# Fitting an antibody to a mixed surface on a DUF3221 protein

How does an antibody cover exposed hydrocarbon without stranding the charges beside it? This site on a DUF3221 domain-containing protein from Paenibacillus poses that problem, with greasy side chains lying among acids and lysines across its strands and neighbouring loops.

Target sequence: MKQSGTGERVLKKIIAAWLFMCMLTACTGPTSGGGDITILDKQLIGSTYWIVAEKTHSKEEGPVKIKVDNENTWNLLEVGRTYLSTYSYKSLDKGAKLLSVRHINEGQSATK

Starting antibody Fv: VH: EVQLVESGGVLVKPGGSLKLSCAASGFDFSSKHMSWVRQTPEKRLEWVATIFKVRDRRYYTDDVKGRFTVSRDNARNNLFLQMSHLRSEDTGIYYCSRESFTDNRQFWGRGTTLTVSS VL: DIQMTQSPTSLSVSVGETVTITCRISENVDENLAWYQQKEGKSPQLLVYAGNEKNDGVPSRFSGSGSGTQYSLKINSLQSEDFGNYYCQHNDVARYTFGGGTKVEIK

Predicted structure:
Amino acid sequence: MKQSGTGERVLKKIIAAWLFMCMLTACTGPTSGGGDITILDKQLIGSTYWIVAEKTHSKEEGPVKIKVDNENTWNLLEVGRTYLSTYSYKSLDKGAKLLSVRHINEGQSATK
Amino acid sequence: EVQLVESGGVLVKPGGSLKLSCAASGFDFSSKHMSWVRQTPEKRLEWVATIFKVRDRRYYTDDVKGRFTVSRDNARNNLFLQMSHLRSEDTGIYYCSRESFTDNRQFWGRGTTLTVSS
Amino acid sequence: DIQMTQSPTSLSVSVGETVTITCRISENVDENLAWYQQKEGKSPQLLVYAGNEKNDGVPSRFSGSGSGTQYSLKINSLQSEDFGNYYCQHNDVARYTFGGGTKVEIK
Repeated sequence: MKQSGTGERVLKKIIAAWLFMCMLTACTGPTSGGGDITILDKQLIGSTYWIVAEKTHSKEEGPVKIKVDNENTWNLLEVGRTYLSTYSYKSLDKGAKLLSVRHINEGQSATK
Repeated sequence: EVQLVESGGVLVKPGGSLKLSCAASGFDFSSKHMSWVRQTPEKRLEWVATIFKVRDRRYYTDDVKGRFTVSRDNARNNLFLQMSHLRSEDTGIYYCSRESFTDNRQFWGRGTTLTVSS
Repeated sequence: DIQMTQSPTSLSVSVGETVTITCRISENVDENLAWYQQKEGKSPQLLVYAGNEKNDGVPSRFSGSGSGTQYSLKINSLQSEDFGNYYCQHNDVARYTFGGGTKVEIK
């Protein structure tokens, strides 16, 4: 069973084209983050729900503002409590959007 | 009713140290984030520091990091700003501010004047 | 860092005139913008928050508008008590950025 050198060259050309197209489109998609966050405050500004949170493992980076699209989720989050979360952002100091949040299970480390 | 009264502003030489105080009354102090904001002689407003109600987390504008420390005494309803290595650019009126991002009831004290001059 | 450019720097106007003050921000702040009034010898007082929401007790002649990177404070039929300095402000997670201020003074 012999793999053609033509197949390898085609793959390299596809990869190169994809890298070139990515550079032309300025691939600047958002970054996903996650981990334990502690709620420092909840804010409603206009019609937008926010939480102010501290990343448990990156306290030196300062607090982050996380947009919460769902009012019921925002209402249930408690100031002072730590949650396991995921969020998306382009730059954390410019704000983020909450993707998921859940209580910390007993089998996972939680700092209170 | 709600009151924030700053004190401790005086004339200090460059390189000196000073502690500002803010006495709070008329609200649940421990439940509020608190900030210091200063106004330069040119009337510019500059945020200085914030202390959160949760875990007393402290944040500073870059210009004052390593020189200023914000702290609070919830038992006595006091906010403090410990300043060291003062510069002439630190001259201004220092306001304490009660932060309330959810109810828009942000409240400012009347200010205390710090002058840093030879 | 967010940069806020407030214009004009000063206005000389008469009672009864309509005043518009503009705040341009280097990036979208999602209506997280406030307006403060400071009268001579007083501390700043909140007029407008969230871009267009009037604070309690603020007269109807004050209004905020705008979105994204540009916001305005409008004073319809300015009164003698409205002279003073006006500031726009953005709160980025307990870090405040202020505009340079607009002095509104009697003509």

HC and LC mark the antibody's heavy and light chains, each numbered sequentially. All structures and binding effects here were computed, and none was measured in a laboratory. A script chose the edits, applying each set to the best design so far, called the baseline.

## Step 1: HC 33 and 101, LC 91

The edits were H to Q at HC position 33, F to I at HC 101 and N to G at LC 91. Predicted binding was weaker. HC H33 had hydrogen-bonded to target D41, and HC F101 had rested against target Q43. The variant could not be placed reliably, so the responsible edit was unclear.

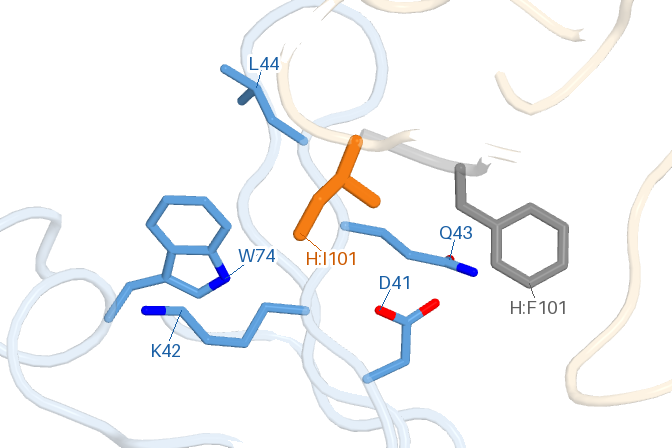
F to I at HC 101 near target D41, Q43 and L44, with the old side chain gray, the new one orange and target residues blue. Only one of the repeated predictions is pictured each time, with dashes for its possible hydrogen bonds; a bond that most other predictions lack is treated as absent in the text.

## Step 2: HC 103

Changing D to N at HC position 103, in CDR-H3, left predicted binding essentially unchanged. The aspartate had no consistent partner, and its neutral replacement only grazed target L44. HC F52 lost contact with target P63, and the baseline stayed.

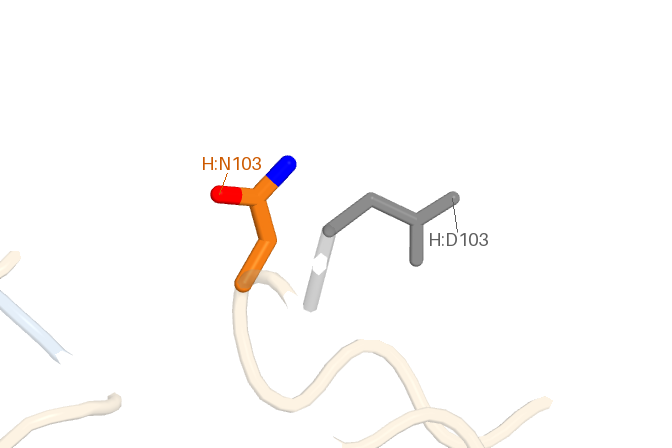
D to N at HC 103, with the old binder overlaid on the new pose and no target residue close enough to draw.

## Step 3: HC 57, LC 30 and 95

This step combined R to K at HC position 57, D to L at LC 30 and R to N at LC 95. Predicted binding stayed about the same. Lysine preserved the salt bridge from HC 57 to target E54, suggesting either base could serve. The LC replacements made little or no contact, and HC K53 lost its bridge to target D41. Nothing was carried forward.

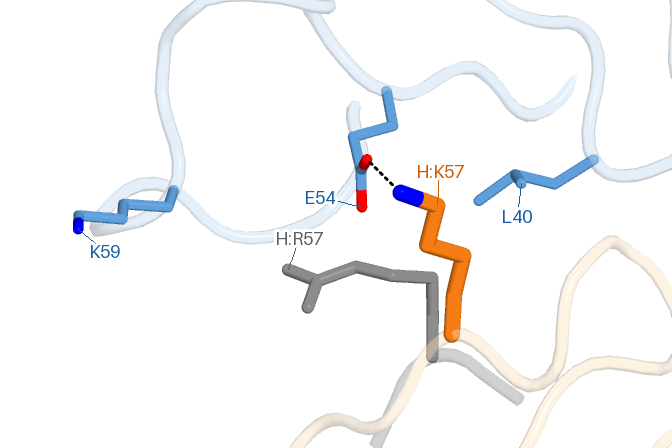
R to K at HC 57, beside target L40 and E54.

## Step 4: HC 52 and 57, LC 93

With F to I at HC position 52, R to N at HC 57 and V to Q at LC 93, predicted binding was reduced. HC F52 had covered target L40, V52 and P63, while HC R57 paired with target E54. Removing both ring and charge may have undermined CDR-H2, though no dependable pose emerged to confirm it.

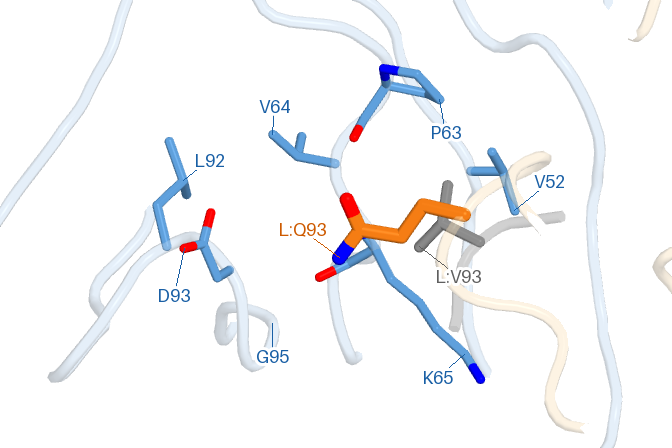
V to Q at LC 93, near target V52, P63 and K65.

## Step 5: HC 52 and 101, LC 93

Next came F to Y at HC position 52, F to N at HC 101 and V to R at LC 93. Predicted binding was much stronger, and this became the baseline.

LC V93 had lain against target P63 and K65. The longer arginine formed a salt bridge with target D41 and packed on target V52, using both its charged tip and its hydrocarbon stem. HC Y52 still covered target L40, while HC N101 gave up the packing on target Q43. Elsewhere, HC T102 gained a backbone-to-backbone hydrogen bond with target L44, and LC D30 settled against target W50. No single edit could claim the gain.

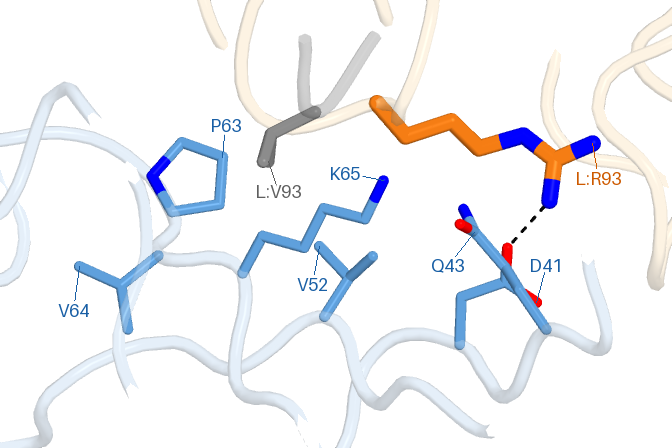
V to R at LC 93, among target D41, V52, P63 and K65.

## Step 6: LC 30, 50 and 93

Three LC edits, D to Y at position 30, A to I at 50 and R to K at 93, made the design less likely to bind, by the model. Locally, little looked amiss: LC Y30 still met target W50, LC I50 packed on target I45, and LC K93 kept arginine's partners. However, HC T102 lost its backbone bond to target L44, a possible cause.

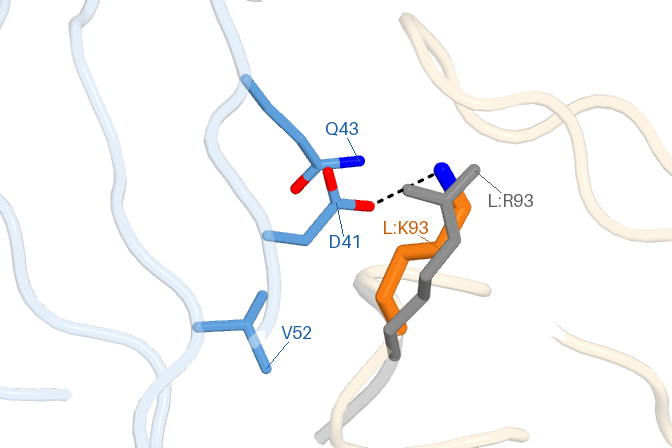
R to K at LC 93, beside target D41, Q43 and V52.

## Step 7: HC 55, LC 92 and 94

The script changed R to E at HC position 55, D to G at LC 92 and A to P at LC 94. Predicted binding was weaker. Glycine surrendered the salt bridge from LC 92 to target K65, though its backbone bonded to target Q43. LC P94 stayed against target P63, and HC 55 remained peripheral. The backbone bond to target L44 also disappeared, which may have contributed.

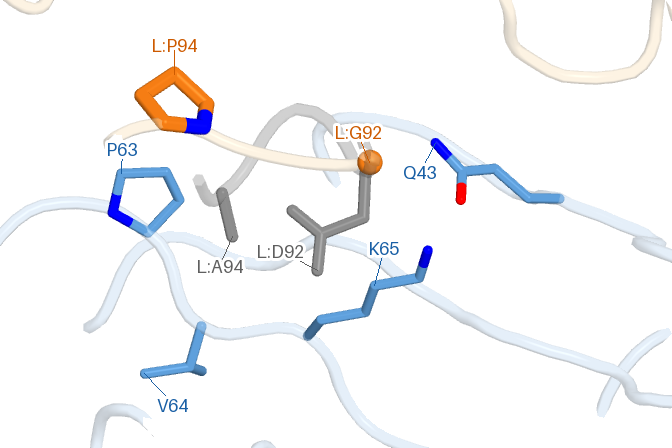
D to G at LC 92 and A to P at LC 94, near target Q43, P63 and K65.

## Step 8: HC 52, LC 30 and 31

After Y to N at HC position 52, D to H at LC 30 and E to D at LC 31, predicted binding was sharply reduced. No reliable complex was found. Small, polar asparagine would cover target L40 poorly compared with tyrosine, although the edit at LC 30, against target W50, could also have mattered.

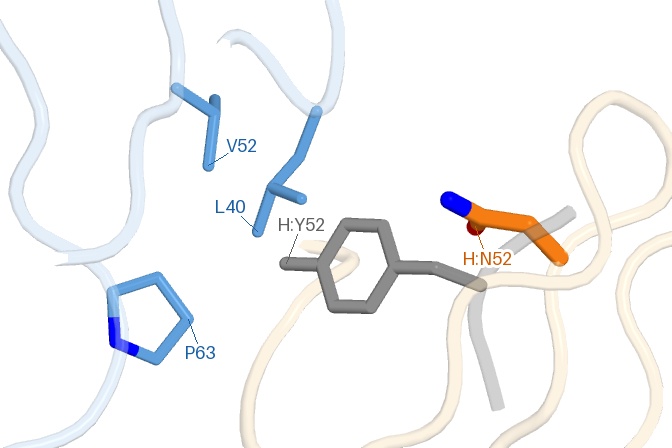
Y to N at HC 52, near target L40, V52 and P63.

## Step 9: HC 33, 57 and 102

The HC received H to E at position 33, R to L at 57 and T to D at 102. Predicted binding was far weaker. HC E33 no longer touched target D41, plausibly because the acids repelled. HC L57 lost hold of target L40 and E54, and HC D102 merely brushed target L44, without the backbone bond. A new bridge from HC R55 to target E54 evidently did not compensate.

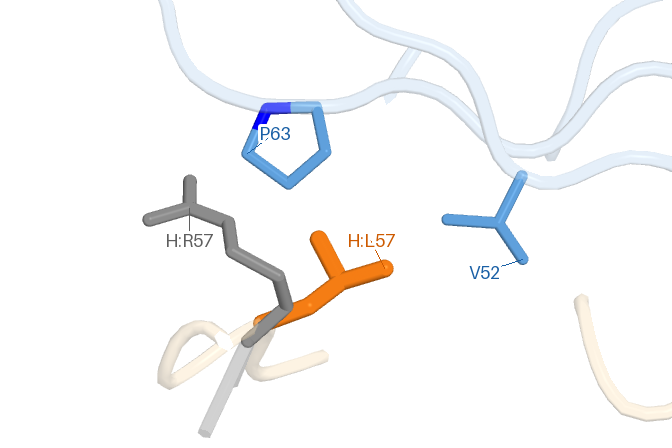
R to L at HC 57, with the old binder overlaid on the new pose and target V52 and P63 shown.

## Step 10: HC 52 and 57, LC 95

Combining Y to I at HC position 52, R to H at HC 57 and R to E at LC 95 made the design much less likely to bind, by the model. The pose was uncertain, but the edits removed the ring on target L40, the dependable positive charge facing target E54, and an arginine that bonded to the backbone of target D93.

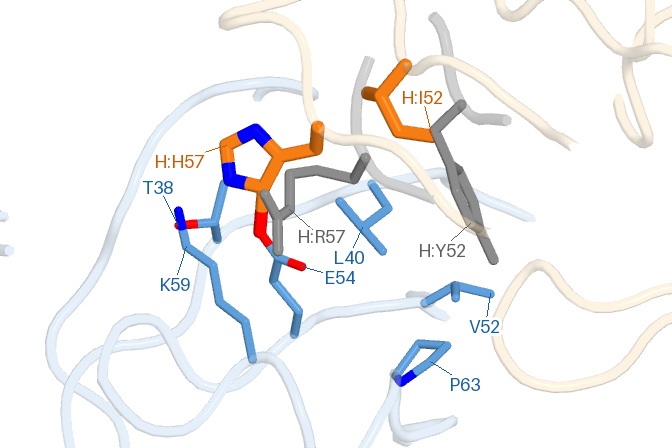
R to H at HC 57 and Y to I at HC 52, near target L40, V52 and E54.

## Step 11: HC 104, LC 27 and 93

Here the edits were N to R at HC position 104, E to N at LC 27 and R to H at LC 93. Predicted binding was greatly reduced. HC R104 stayed on target I45 but lost the hydrogen bond to target Q43. LC H93, shorter and mostly neutral, met target P63 instead of D41 and V52, while LC N27 scarcely reached target K94. Fresh CDR-L1 packing apparently could not offset these losses.

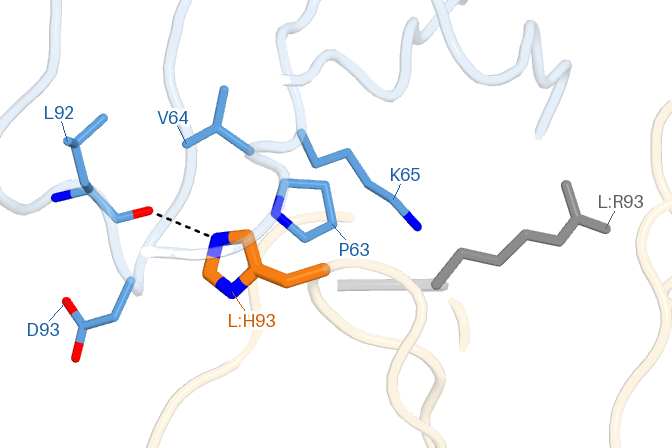
R to H at LC 93, with the old binder overlaid on the new pose, near target P63, V64 and K65.

## Step 12: HC 52 and 59, LC 27

With Y to G at HC position 52, Y to S at HC 59 and E to D at LC 27, predicted binding was much weaker. The tyrosines had covered target L40 and the target's G62–P63 loop. Stripping both rings probably left too little packing surface, but the model offered no trustworthy arrangement to inspect.

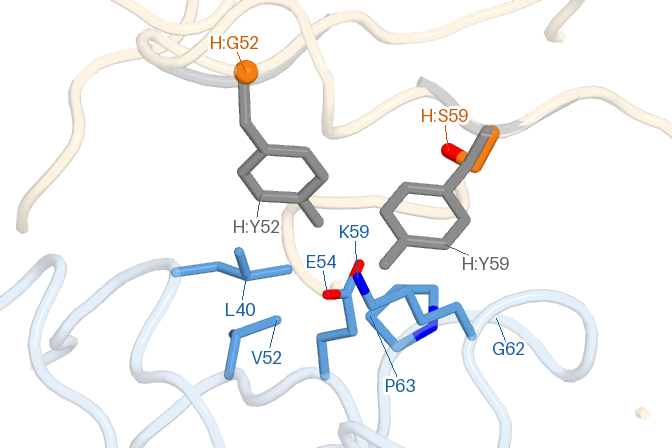
Y to S at HC 59 and Y to G at HC 52 near target L40, G62 and P63, with the variant overlaid on the earlier pose.

## Step 13: HC 33

A lone edit, H to N at HC position 33 in CDR-H1, improved predicted binding and became the baseline. Histidine had by now only been resting against target D41, whereas asparagine hydrogen-bonded to it. A compact, neutral donor seemed to suit this acid, and the longer glutamine of step 1 was never tested alone. LC R93 also gained packing on target Q43, and the improvement came despite HC E99 now lying near the like charge of target D41.

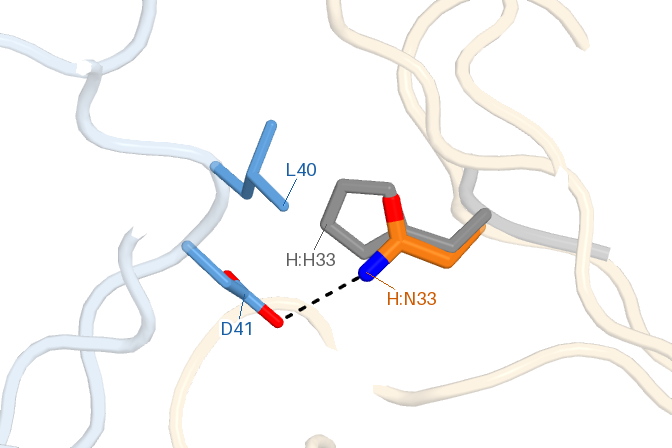
H to N at HC 33, beside target L40 and D41.

## Step 14: HC 103

D to N at HC position 103 returned on the current baseline, and predicted binding was weaker. The residue traded a backbone bond to target Q43 for bonds to the backbones of target L44 and G46. HC N101 gained bonds too, but HC T102 lost its own, and LC D30 and D92 came away from target W50 and K65. The rearrangement may have cost more than it supplied. Compared with step 2, the result showed that an edit's effect depended on its surroundings.

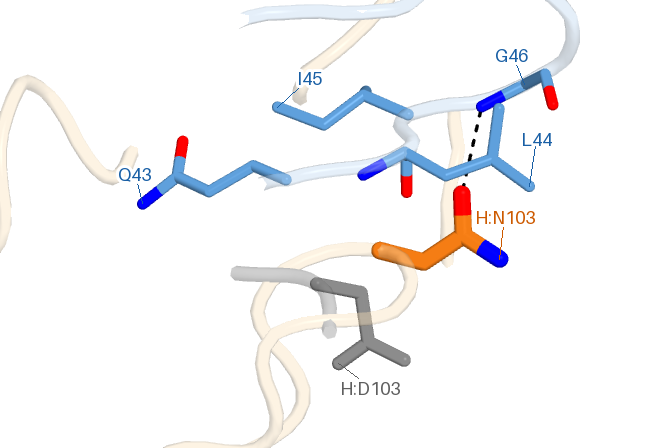
D to N at HC 103, alongside target Q43, L44, I45 and G46.

## Step 15: HC 55 and 57, LC 32

This step brought R to N at HC position 55, R to K at HC 57 and N to S at LC 32. Predicted binding was stronger, and all three were carried forward. HC K57 retained the bridge to target E54, while HC 55 and LC 32 gave up hydrogen bonds to target G80 and K65, respectively. Meanwhile, HC Y52 gained packing on target V52, HC K53 on target D41, and HC N104 bonded to target Q43. Smaller side chains may have let these neighbours settle, though other contacts were lost and no edit was isolated.

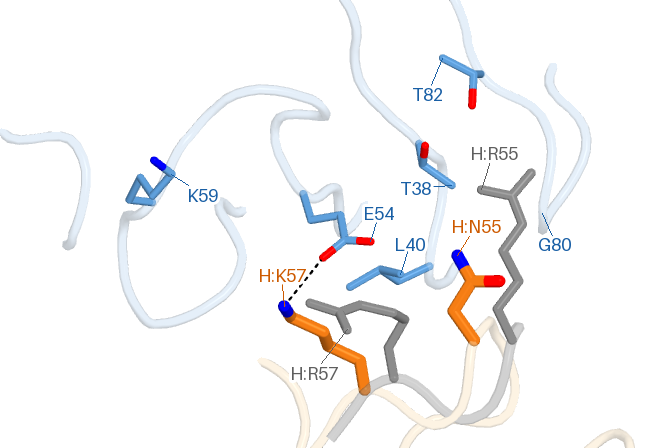
R to K at HC 57 and R to N at HC 55, near target T38, L40, E54 and G80.

## Step 16: HC 102

Changing T to S at HC position 102 reduced predicted binding. The backbone bond to target L44 survived, but the packing against that leucine vanished. Serine lacks threonine's methyl group, so that small nonpolar contact probably mattered.

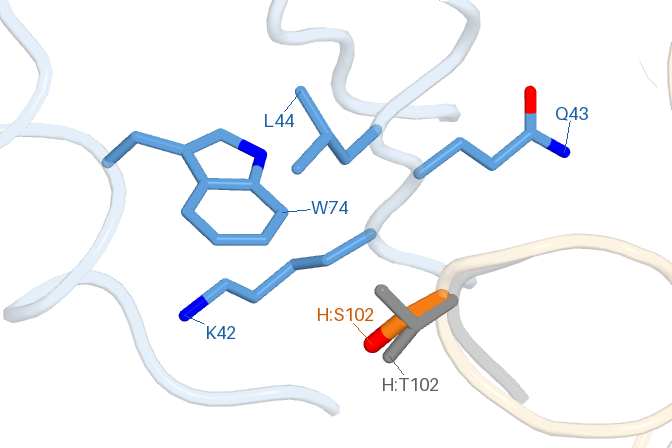
T to S at HC 102, near target K42, Q43 and L44.

## What this target wants from a binder

The best design came from step 15, with a confidently modelled interface and far stronger predicted binding than the start.

Final antibody Fv: VH: EVQLVESGGVLVKPGGSLKLSCAASGFDFSSKNMSWVRQTPEKRLEWVATIYKVNDKRYYTDDVKGRFTVSRDNARNNLFLQMSHLRSEDTGIYYCSRESNTDNRQFWGRGTTLTVSS VL: DIQMTQSPTSLSVSVGETVTITCRISENVDESLAWYQQKEGKSPQLLVYAGNEKNDGVPSRFSGSGSGTQYSLKINSLQSEDFGNYYCQHNDRARYTFGGGTKVEIK

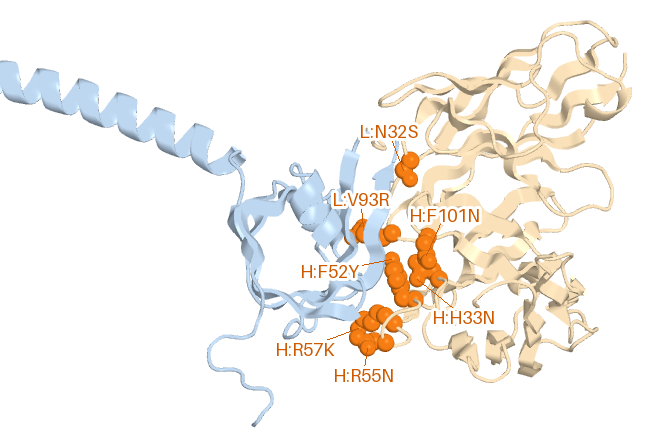
The final complex, with the target pale blue, the binder pale orange and side chains that differ from the start as orange spheres.

The predictions favor aromatic rings at HC 52, over target L40 and V52, and at HC 59, against target G62 and P63. For the target's acids, they favor asparagine at HC 33 and lysine at HC 53 facing D41, plus lysine or arginine at HC 57 facing E54.

Along the target's Q43–I45 strand, they favor threonine at HC 102, which combined backbone bonding with packing, and asparagine at HC 104. Arginine was the preferred residue at LC 93, where it finally lay along target V52 and P63–K65, bonding to the P63 backbone rather than bridging to D41. LC D30 supplied packing on target W50.

The predictions argue against losing the CDR-H2 rings, removing the charge at HC 57, placing an acid at HC 33 or disturbing HC T102. Only the last warning was backed by an edit made alone at that position, so the others remain inferences from combined changes.